The starting design is a minibinder of 63 residues that lays the first of its two helices against a bacterial RidA family protein.

Starting binder sequence: SLFNAAEKKEIRREFKLIQSGLAVARIFFFELVESKIKKAEGDKEFDKMFAEIEKIEKELLAL

Target sequence: MTERIIPASQQAMYDNFHFAPGVKTGDLLIMSGQVGMDASGKCPEDLTEQFRLAFQNIEAILEEAGGALTDIVEMTSYHIGMREHLREFIAVKDELISEPYPAWTAIGCTELAMPGAVVEIRAQAVLS

The two are predicted to dock like this:
């Protein structure tokens, strides 16, 4: 059985941009990439804050599905300016992601779709 | 207080829905407007709208 997972904070994205924040099939949760956008539709210039928001936006999808950040099994992070910012990203990730650690790929890119975004995180989780 | 915990949770959820819609409107505005000056002017107006929504929510939850 396949279910769309739509936190209230992302309902308008689903309705207008036609992508689901999460898709749950069995125990697998597939999530669209999340950027560090706040509730006002802005990505903060403070990159530590933006990185925390990206994880918080993933967590909102997980919580809507009955899961938690510890259920993440795989993530890919896409970075603008990766060589300048990766250390700060790792620090935030270490604060929020604990053992058992997910599979992780980090990759640099030239642009992300959301203005002001310097990171986008695509993650998958296995839920009980 | 006028609202119980469950009612406050629903009020917060409804405000997240409102904010979500306004955030999409902000994104469309940025997409449609090419002038950097007009983008900055509109961005200030969106900031005001979000601040008012937050104020209304806070006041309502305090009843």
């Amino acid at each position: 059985m396949t279910e769309r997972i739509i936190p209230a904070s992302q309902q308008a994205m689903y309705d207008n941009f036609h992508f689901a924040p999460g898709v749950k099939t069995g125990d697998l949760l597939i999530m669209s990439g999340q950027v560090g956008m706040d509730a006002s539709g802005k990505c903060p210039e403070d990159l530590t804050e933006q990185f925390r928001l990206a994880f918080q936006n993933i967590e909102a999808i997980l919580e809507e599905a009955g899961g938690a950040l510890t259920d993440i099994v795989e993530m890919t992070s896409y970075h603008i300016g990766m060589r300048e910012h990766l250390r700060e990203f790792i620090a935030v990730k270490d604060e929020l992601i604990s053992e058992p650690y997910p599979a992780w790929t980090a990759i640099g890119c030239t642009e992300l779709a959301m203005p002001g975004a310097v990171v986008e995180i695509r993650a998958q989780a296995v839920l009980s | 207080s006028l609202f119980n915990a469950a009612e406050k949770k629903e009020i917060r959820r409804e405000f997240k829905l409102i904010q979500s819609g306004l955030a999409v409107a902000r994104i469309f505005f940025f997409e449609l407007v090419e002038s950097k000056i007009k983008k900055a002017e509109g961005d200030k107006e969106f900031d005001k709208m979000f601040a008012e929504i937050e104020k209304i929510e806070k006041e309502l939850l305090a009843l």

Along helix 1, binder K16 and L17 rest against target A8, with L17 also reaching target Q11, and binder S20 hydrogen-bonds to the backbone of target S9 and A12. Binder V24, I27 and F28 together cover a largely nonpolar patch formed by target A12, M13, N16, F17 and M114. At a neighbouring target loop, binder R26 hydrogen-bonds to target S40 and lies along target G41 and K42. From helix 2, binder D47 forms a salt bridge with target K42, and binder F50 leans on target S40.

All structures and binding effects here are predicted, not measured, and may be mistaken. Each round edits the template, meaning the best design so far.

## Round 1: positions 13, 17 and 28

Carrying R13->T, L17->D and F28->H, the binder is predicted to bind far worse than the template. The variant cannot be placed reliably on the target. In the template, binder R13 only grazes target A8, whereas binder L17 covers target A8 and Q11, and binder F28 covers target N16 and F17. Making both hydrophobic side chains polar plausibly weakens that packing, but the effects cannot be separated.

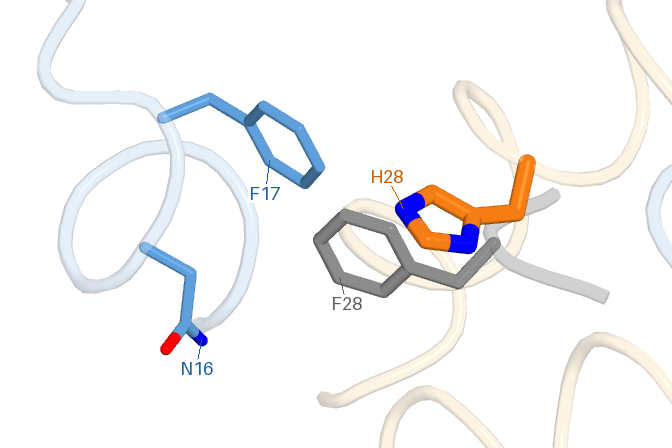
Binder F28->H beside target N16 and F17, with the old side chain gray, the new one orange and target residues blue. Dashes in these pictures mark polar contacts in a single prediction; the description keeps to bonds found in a majority of the models.

## Round 2: position 17

The L17->R variant is set against the template, and its predicted binding is inferior. Arginine still touches target A8 but gives up the leucine's contact with target Q11. A branched, nonpolar side chain seems to suit this spot better than a long, charged one.

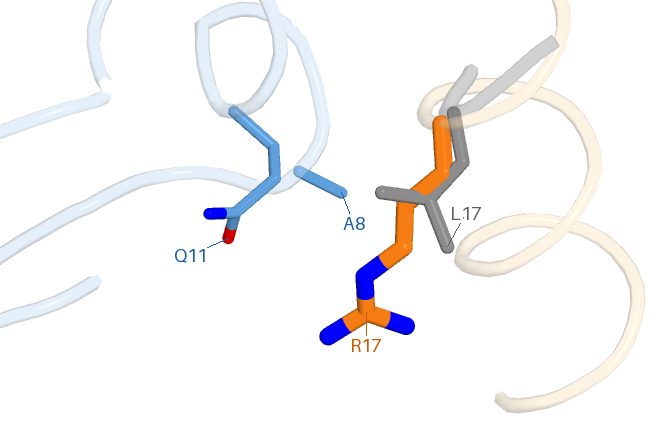
Binder L17->R beside target A8 and Q11.

## Round 3: position 20

Once S20->N is made, the modelled interaction is strengthened. Asparagine keeps the serine's hydrogen bonds to the backbone of target S9 and A12, adds bonds to that of Q11 and M13, and extends the packing to target Q10 and A12. Its amide reaches further than a hydroxyl and has separate donor and acceptor atoms, which probably suits the exposed backbone where the target helix begins. The edit is carried forward.

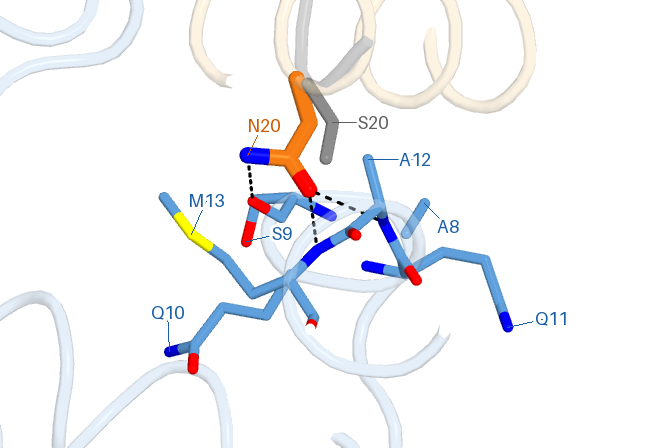
Binder S20->N beside the target stretch from A8 to M13.

## Round 4: positions 17, 26 and 43

The predicted outcome of L17->Y, R26->Q and D43->N is a large loss of engagement, and no dependable complex emerges. In the template, binder R26 bonds to the backbone of target S40, and binder D43 now pairs with target K42. Neutral asparagine cannot keep that salt bridge, although the shorter glutamine or the bulkier tyrosine could equally be responsible.

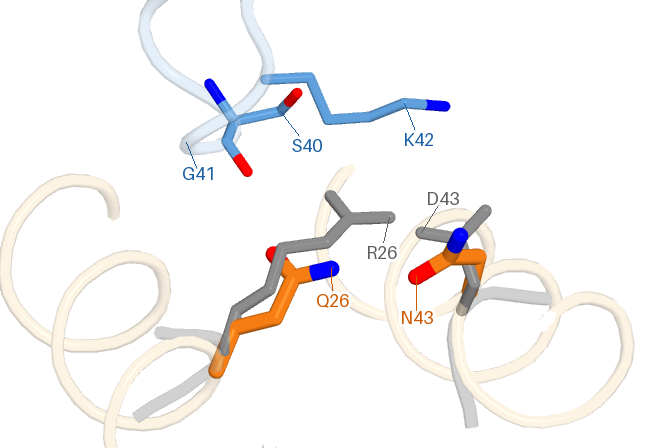
Binder R26->Q and D43->N near target S40, G41 and K42, laid onto the template's pose.

## Round 5: position 34

Carrying E34->K, the binder is expected to bind far worse than the template. Neither side chain at this binder loop position makes lasting contact with the target, so the contacts do not explain the cost of reversing its charge.

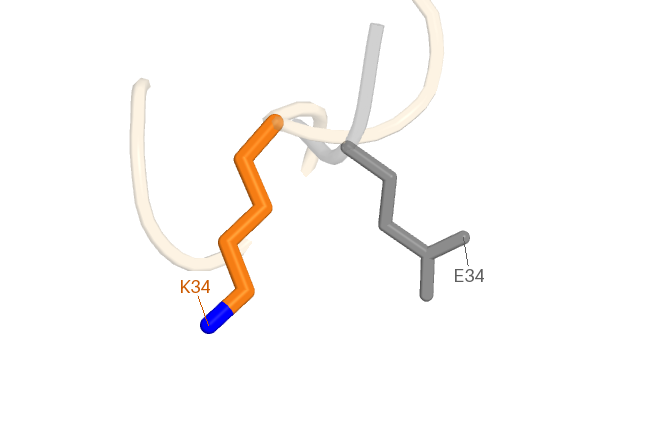
Binder E34->K, with no target residue near enough to draw.

## Round 6: positions 23, 27 and 47

Set against the template, the variant with A23->W, I27->L and D47->E is far inferior in predicted binding. Its placement is uncertain. Binder A23 sits just within reach of target A39, S40 and G41, where tryptophan may lack room. The accompanying edits, though conservative, could also disturb packing against target F17 and M114 and a salt bridge to target K42.

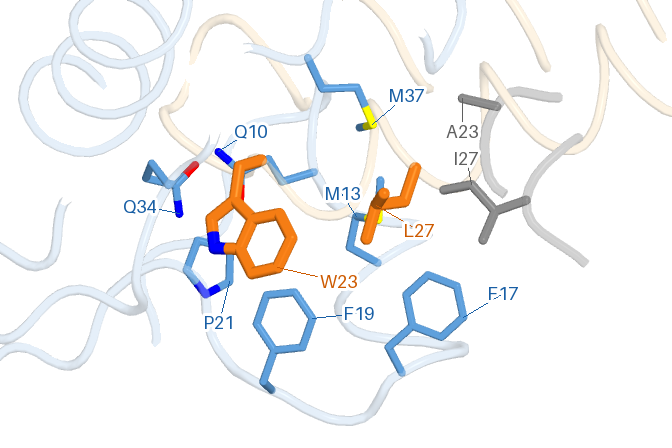
Binder A23->W and I27->L laid onto the template's pose, near target residues including M13, F17 and M37.

## Round 7: positions 16, 21 and 35

Once K16->A, G21->E and S35->D are made, the computed interaction is strengthened. Binder A16 still meets target A8, so that contact does not need a long lysine. Binder E21 settles against target A12, which glycine hardly reached, despite the like charge of nearby target D15. Binder position 35 stays off the interface. Added packing and a steadier helix without glycine are plausible reasons, but no edit is isolated. All three enter the template.

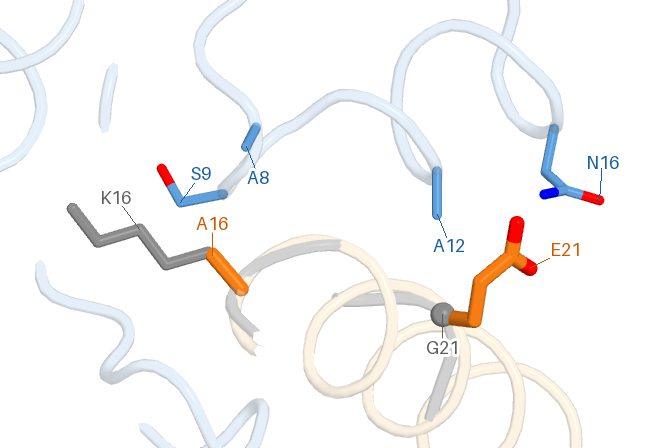
Binder K16->A and G21->E near target A8, S9, A12 and N16.

## Round 8: positions 13, 21 and 30

The outcome of R13->G, E21->R and F30->L is a large predicted loss, with no trustworthy bound arrangement. Of the replaced binder residues, only E21 has a firm contact, with target A12. Arginine there might seem a good partner for target D15, but no benefit shows in this combination, perhaps because the new glycine loosens helix 1.

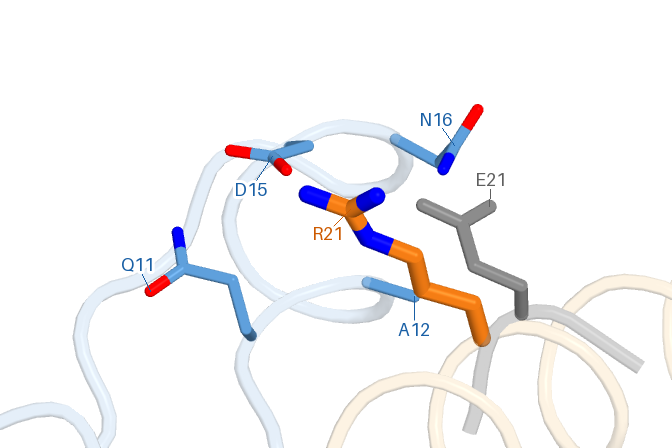
Binder E21->R near target Q11, A12, D15 and N16, laid onto the template's pose.

## Round 9: position 24

Carrying V24->R, the binder is predicted to bind far worse than the template, and it finds no clear position on the target. Binder V24 nestles among target A12, M13, N16 and F17 at the centre of the interface. Arginine is probably too long for this space, and its charge would be costly to bury.

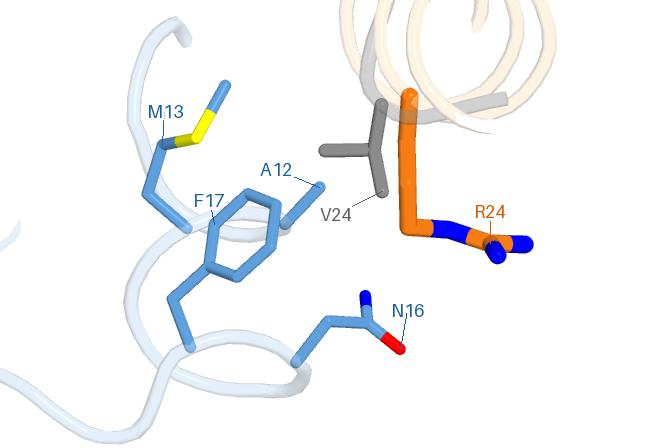
Binder V24->R among target A12, M13, N16 and F17.

## Round 10: positions 27, 28 and 50

The variant with I27->L, F28->R and F50->Q is compared with the template, and its modelled binding is far inferior. Its contacts cannot be assigned with confidence. The binder's aromatic rings against target N16, F17 and S40 give way to polar groups, while the side chain facing target M13, F17 and M114 changes shape. Lost nonpolar packing is a likely shared cause.

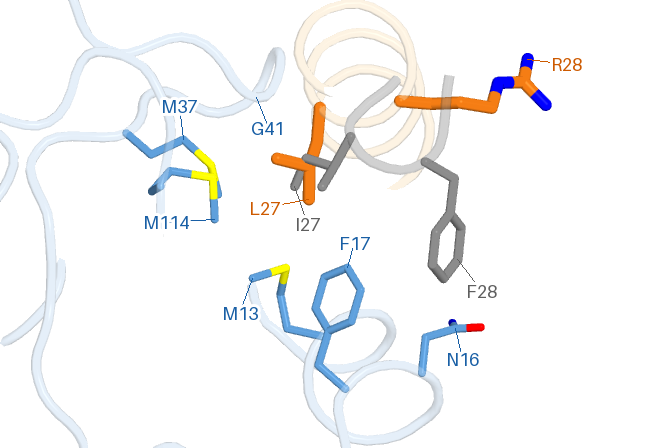
Binder I27->L and F28->R near target M13, N16, F17 and M114, laid onto the template's pose.

## Round 11: positions 28, 32 and 36

Once F28->M, L32->N and K36->E are made, the predicted interaction is strengthened. Binder M28 retains the contacts with target N16 and F17, so a flexible nonpolar chain can stand in for the ring. Binder positions 32 and 36 have no persistent contact before or after, and the contacts do not reveal which edit helps. All three are carried forward.

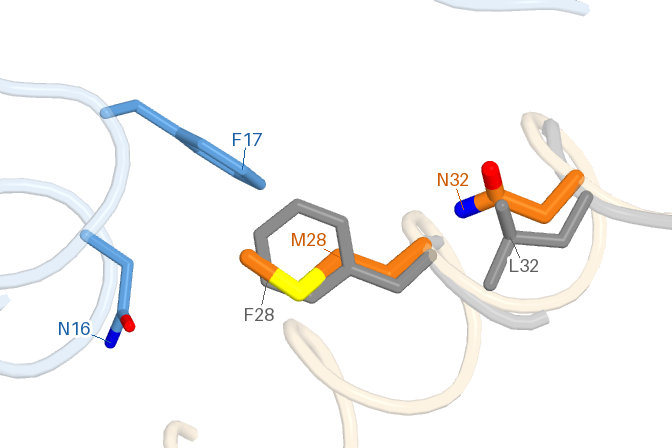
Binder F28->M and L32->N with target N16 and F17.

## Round 12: positions 17, 47 and 50

For engagement of the target, L17->P, D47->Q and F50->L bring a large computed loss. No reliable pose remains. Proline lacks the backbone hydrogen that a helix needs and may distort helix 1 opposite target A8 and Q11. On helix 2, glutamine removes a charge paired with target K42, and leucine offers less surface to target S40. Any of these could contribute.

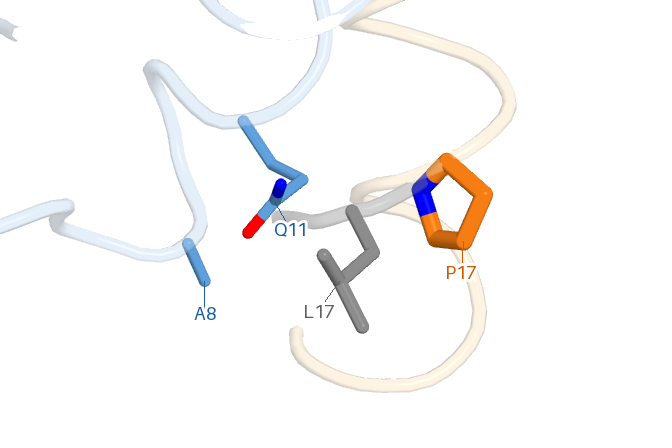
Binder L17->P beside target A8 and Q11.

## Round 13: position 17

Carrying L17->D alone, the binder is expected to bind far worse than the template. Aspartate holds neither target A8 nor Q11, and the disturbance spreads: binder A16 leaves target A8, and binder N20 loses its bond to the backbone of target S9 and its contact with target Q10. A gained contact between binder I27 and target M13 does not compensate. Together with round 2, this suggests that leucine anchors this end of the helix in a way that neither charged residue can.

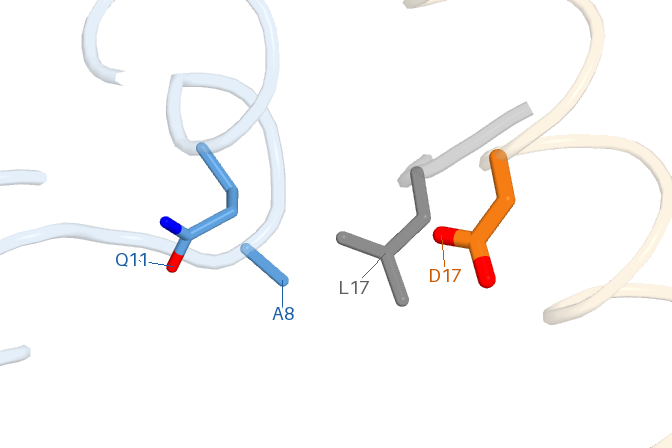
Binder L17->D beside target A8 and Q11.

## Round 14: position 43

The D43->F variant is set against the template, and its predicted binding is far inferior. Phenylalanine still touches target K42 but cannot replace the salt bridge. The negative charge therefore appears to matter more than contact alone, perhaps because it offsets the repulsion between target K42 and binder R26.

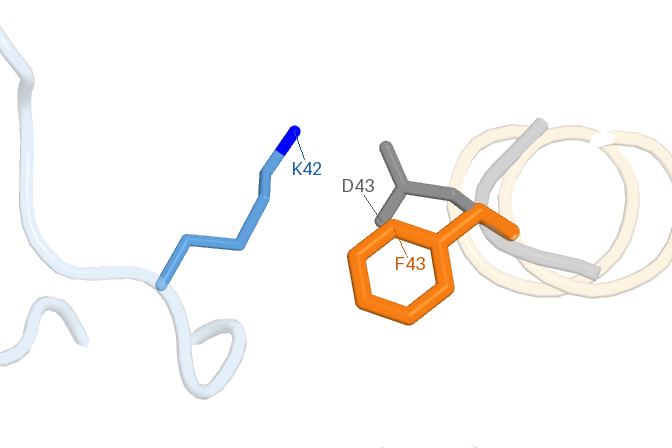
Binder D43->F beside target K42.

## Round 15: positions 19, 21 and 26

Once Q19->L, E21->L and R26->T are made, the modelled interaction is severely undermined, leaving the binding geometry unresolved. Threonine is probably too short to reproduce the hydrogen bonds from binder R26 to target S40. The leucines, which replace binder residues brushing target A39 and resting on target A12, may share the responsibility.

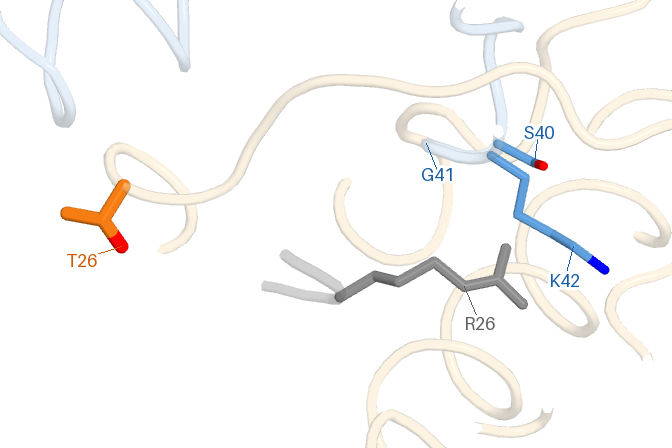
Binder R26->T near target S40, G41 and K42, laid onto the template's pose.

## Round 16: position 20

The predicted outcome of N20->K is a large loss, and the binder no longer docks convincingly. Binder N20 bonds to the backbone of target S9, Q11, A12 and M13. The lysine side chain is long and cannot accept hydrogen bonds, so it probably fails to fit a site that accommodates serine and favors asparagine.

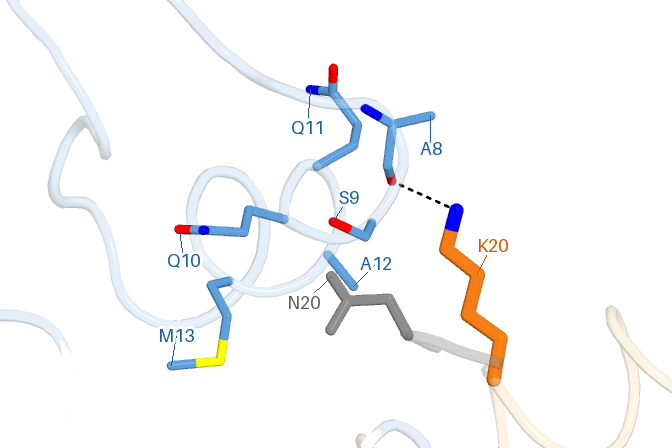
Binder N20->K beside the target stretch from A8 to M13.

## Round 17: position 31

Carrying E31->D, the binder is predicted to bind much like the template. Neither acid keeps a contact with the target, which is consistent with a shorter side chain of the same charge making little difference. The template retains E31.

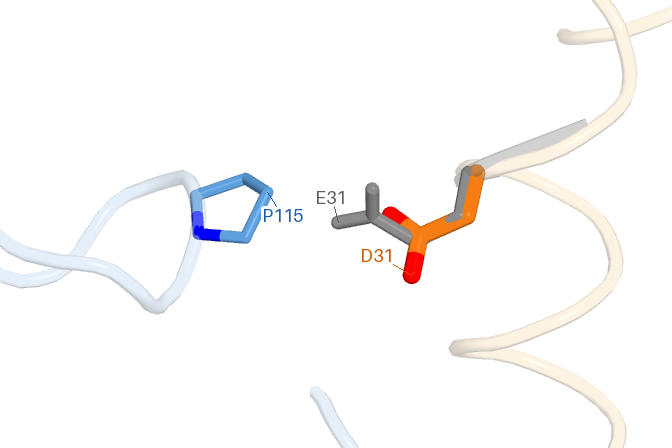
Binder E31->D with target P115.

## Round 18: positions 13, 17 and 23

Set against the template, the variant with R13->Y, L17->W and A23->Y is far inferior in computed binding. It has no well-defined position. Large rings replace binder residues facing target A8, Q11 and the loop from A39 to G41, and may hold helix 1 away from the surface, though no single ring can be blamed.

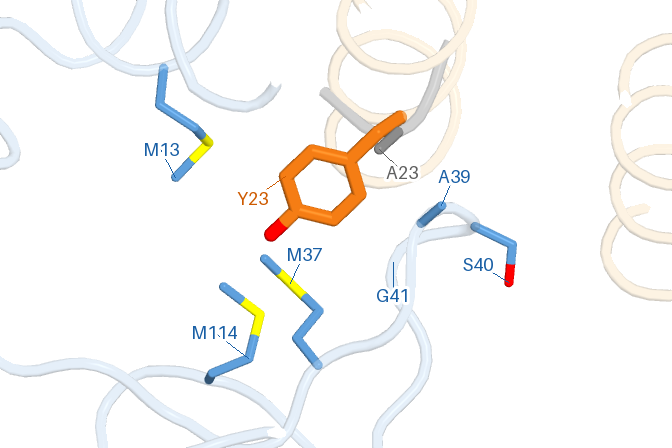
Binder A23->Y near target M13, M37, A39, S40, G41 and M114.

## Round 19: positions 17, 26 and 31

Once L17->V, R26->I and E31->D are made, the predicted interaction is greatly undermined, and the complex cannot be modelled with confidence. Since E31->D alone changes little, suspicion falls on the other edits. Valine has less reach toward target A8 and Q11, and the isoleucine side chain cannot hydrogen-bond to target S40.

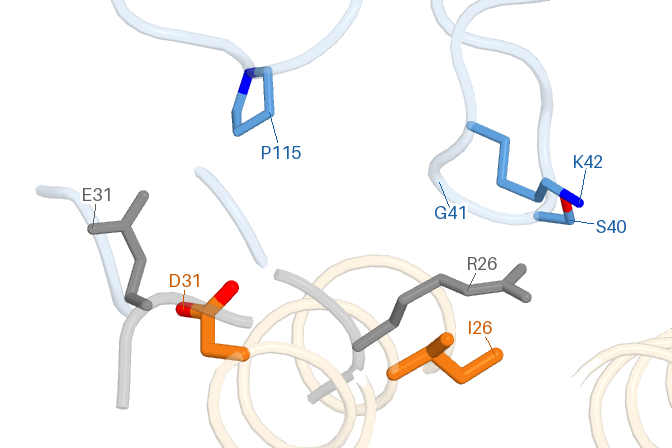
Binder R26->I and E31->D near target S40, G41, K42 and P115, laid onto the template's pose.

## The resulting design

The best design is the template from round 11, which carries K16->A, S20->N, G21->E, F28->M, L32->N, S35->D and K36->E. Its interface is modelled with confidence, and it is predicted to bind far better than the starting design.

Final binder sequence: SLFNAAEKKEIRREFALIQNELAVARIMFFENVEDEIKKAEGDKEFDKMFAEIEKIEKELLAL

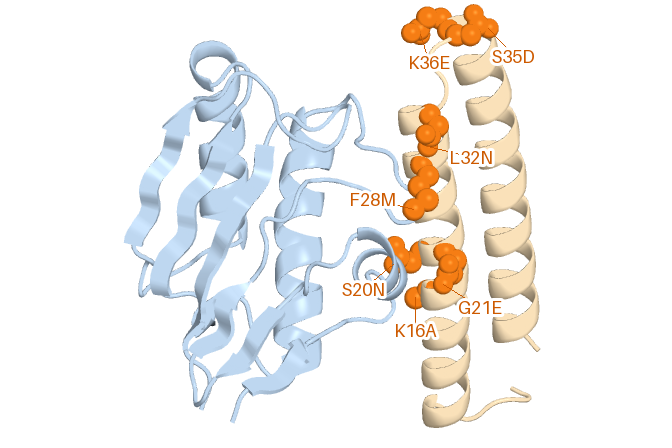
The whole final complex, with the target pale blue, the binder pale orange and side chains that differ from the start as orange spheres.

On helix 1 of the binder, the predictions favor leucine at position 17 against target A8 and Q11, asparagine at 20 to bond with the target backbone between S9 and M13, and a compact nonpolar residue at 24. On helix 2, they favor an acid at 43 facing target K42. Each of these preferences is supported by an edit made alone.

With less certainty, because the evidence comes from combined edits, they favor a binder with a small residue at 23, nonpolar side chains at 27 and 28 over target F17, and R26, D47 and F50 around target S40 and K42. They disfavor charge at binder position 17, long basic side chains at 20 or 24, loss of the acid at 43 and, for reasons the contacts leave open, lysine at 34. Bulky rings at 17 or 23 and helix-breaking residues in helix 1 are probably also best avoided.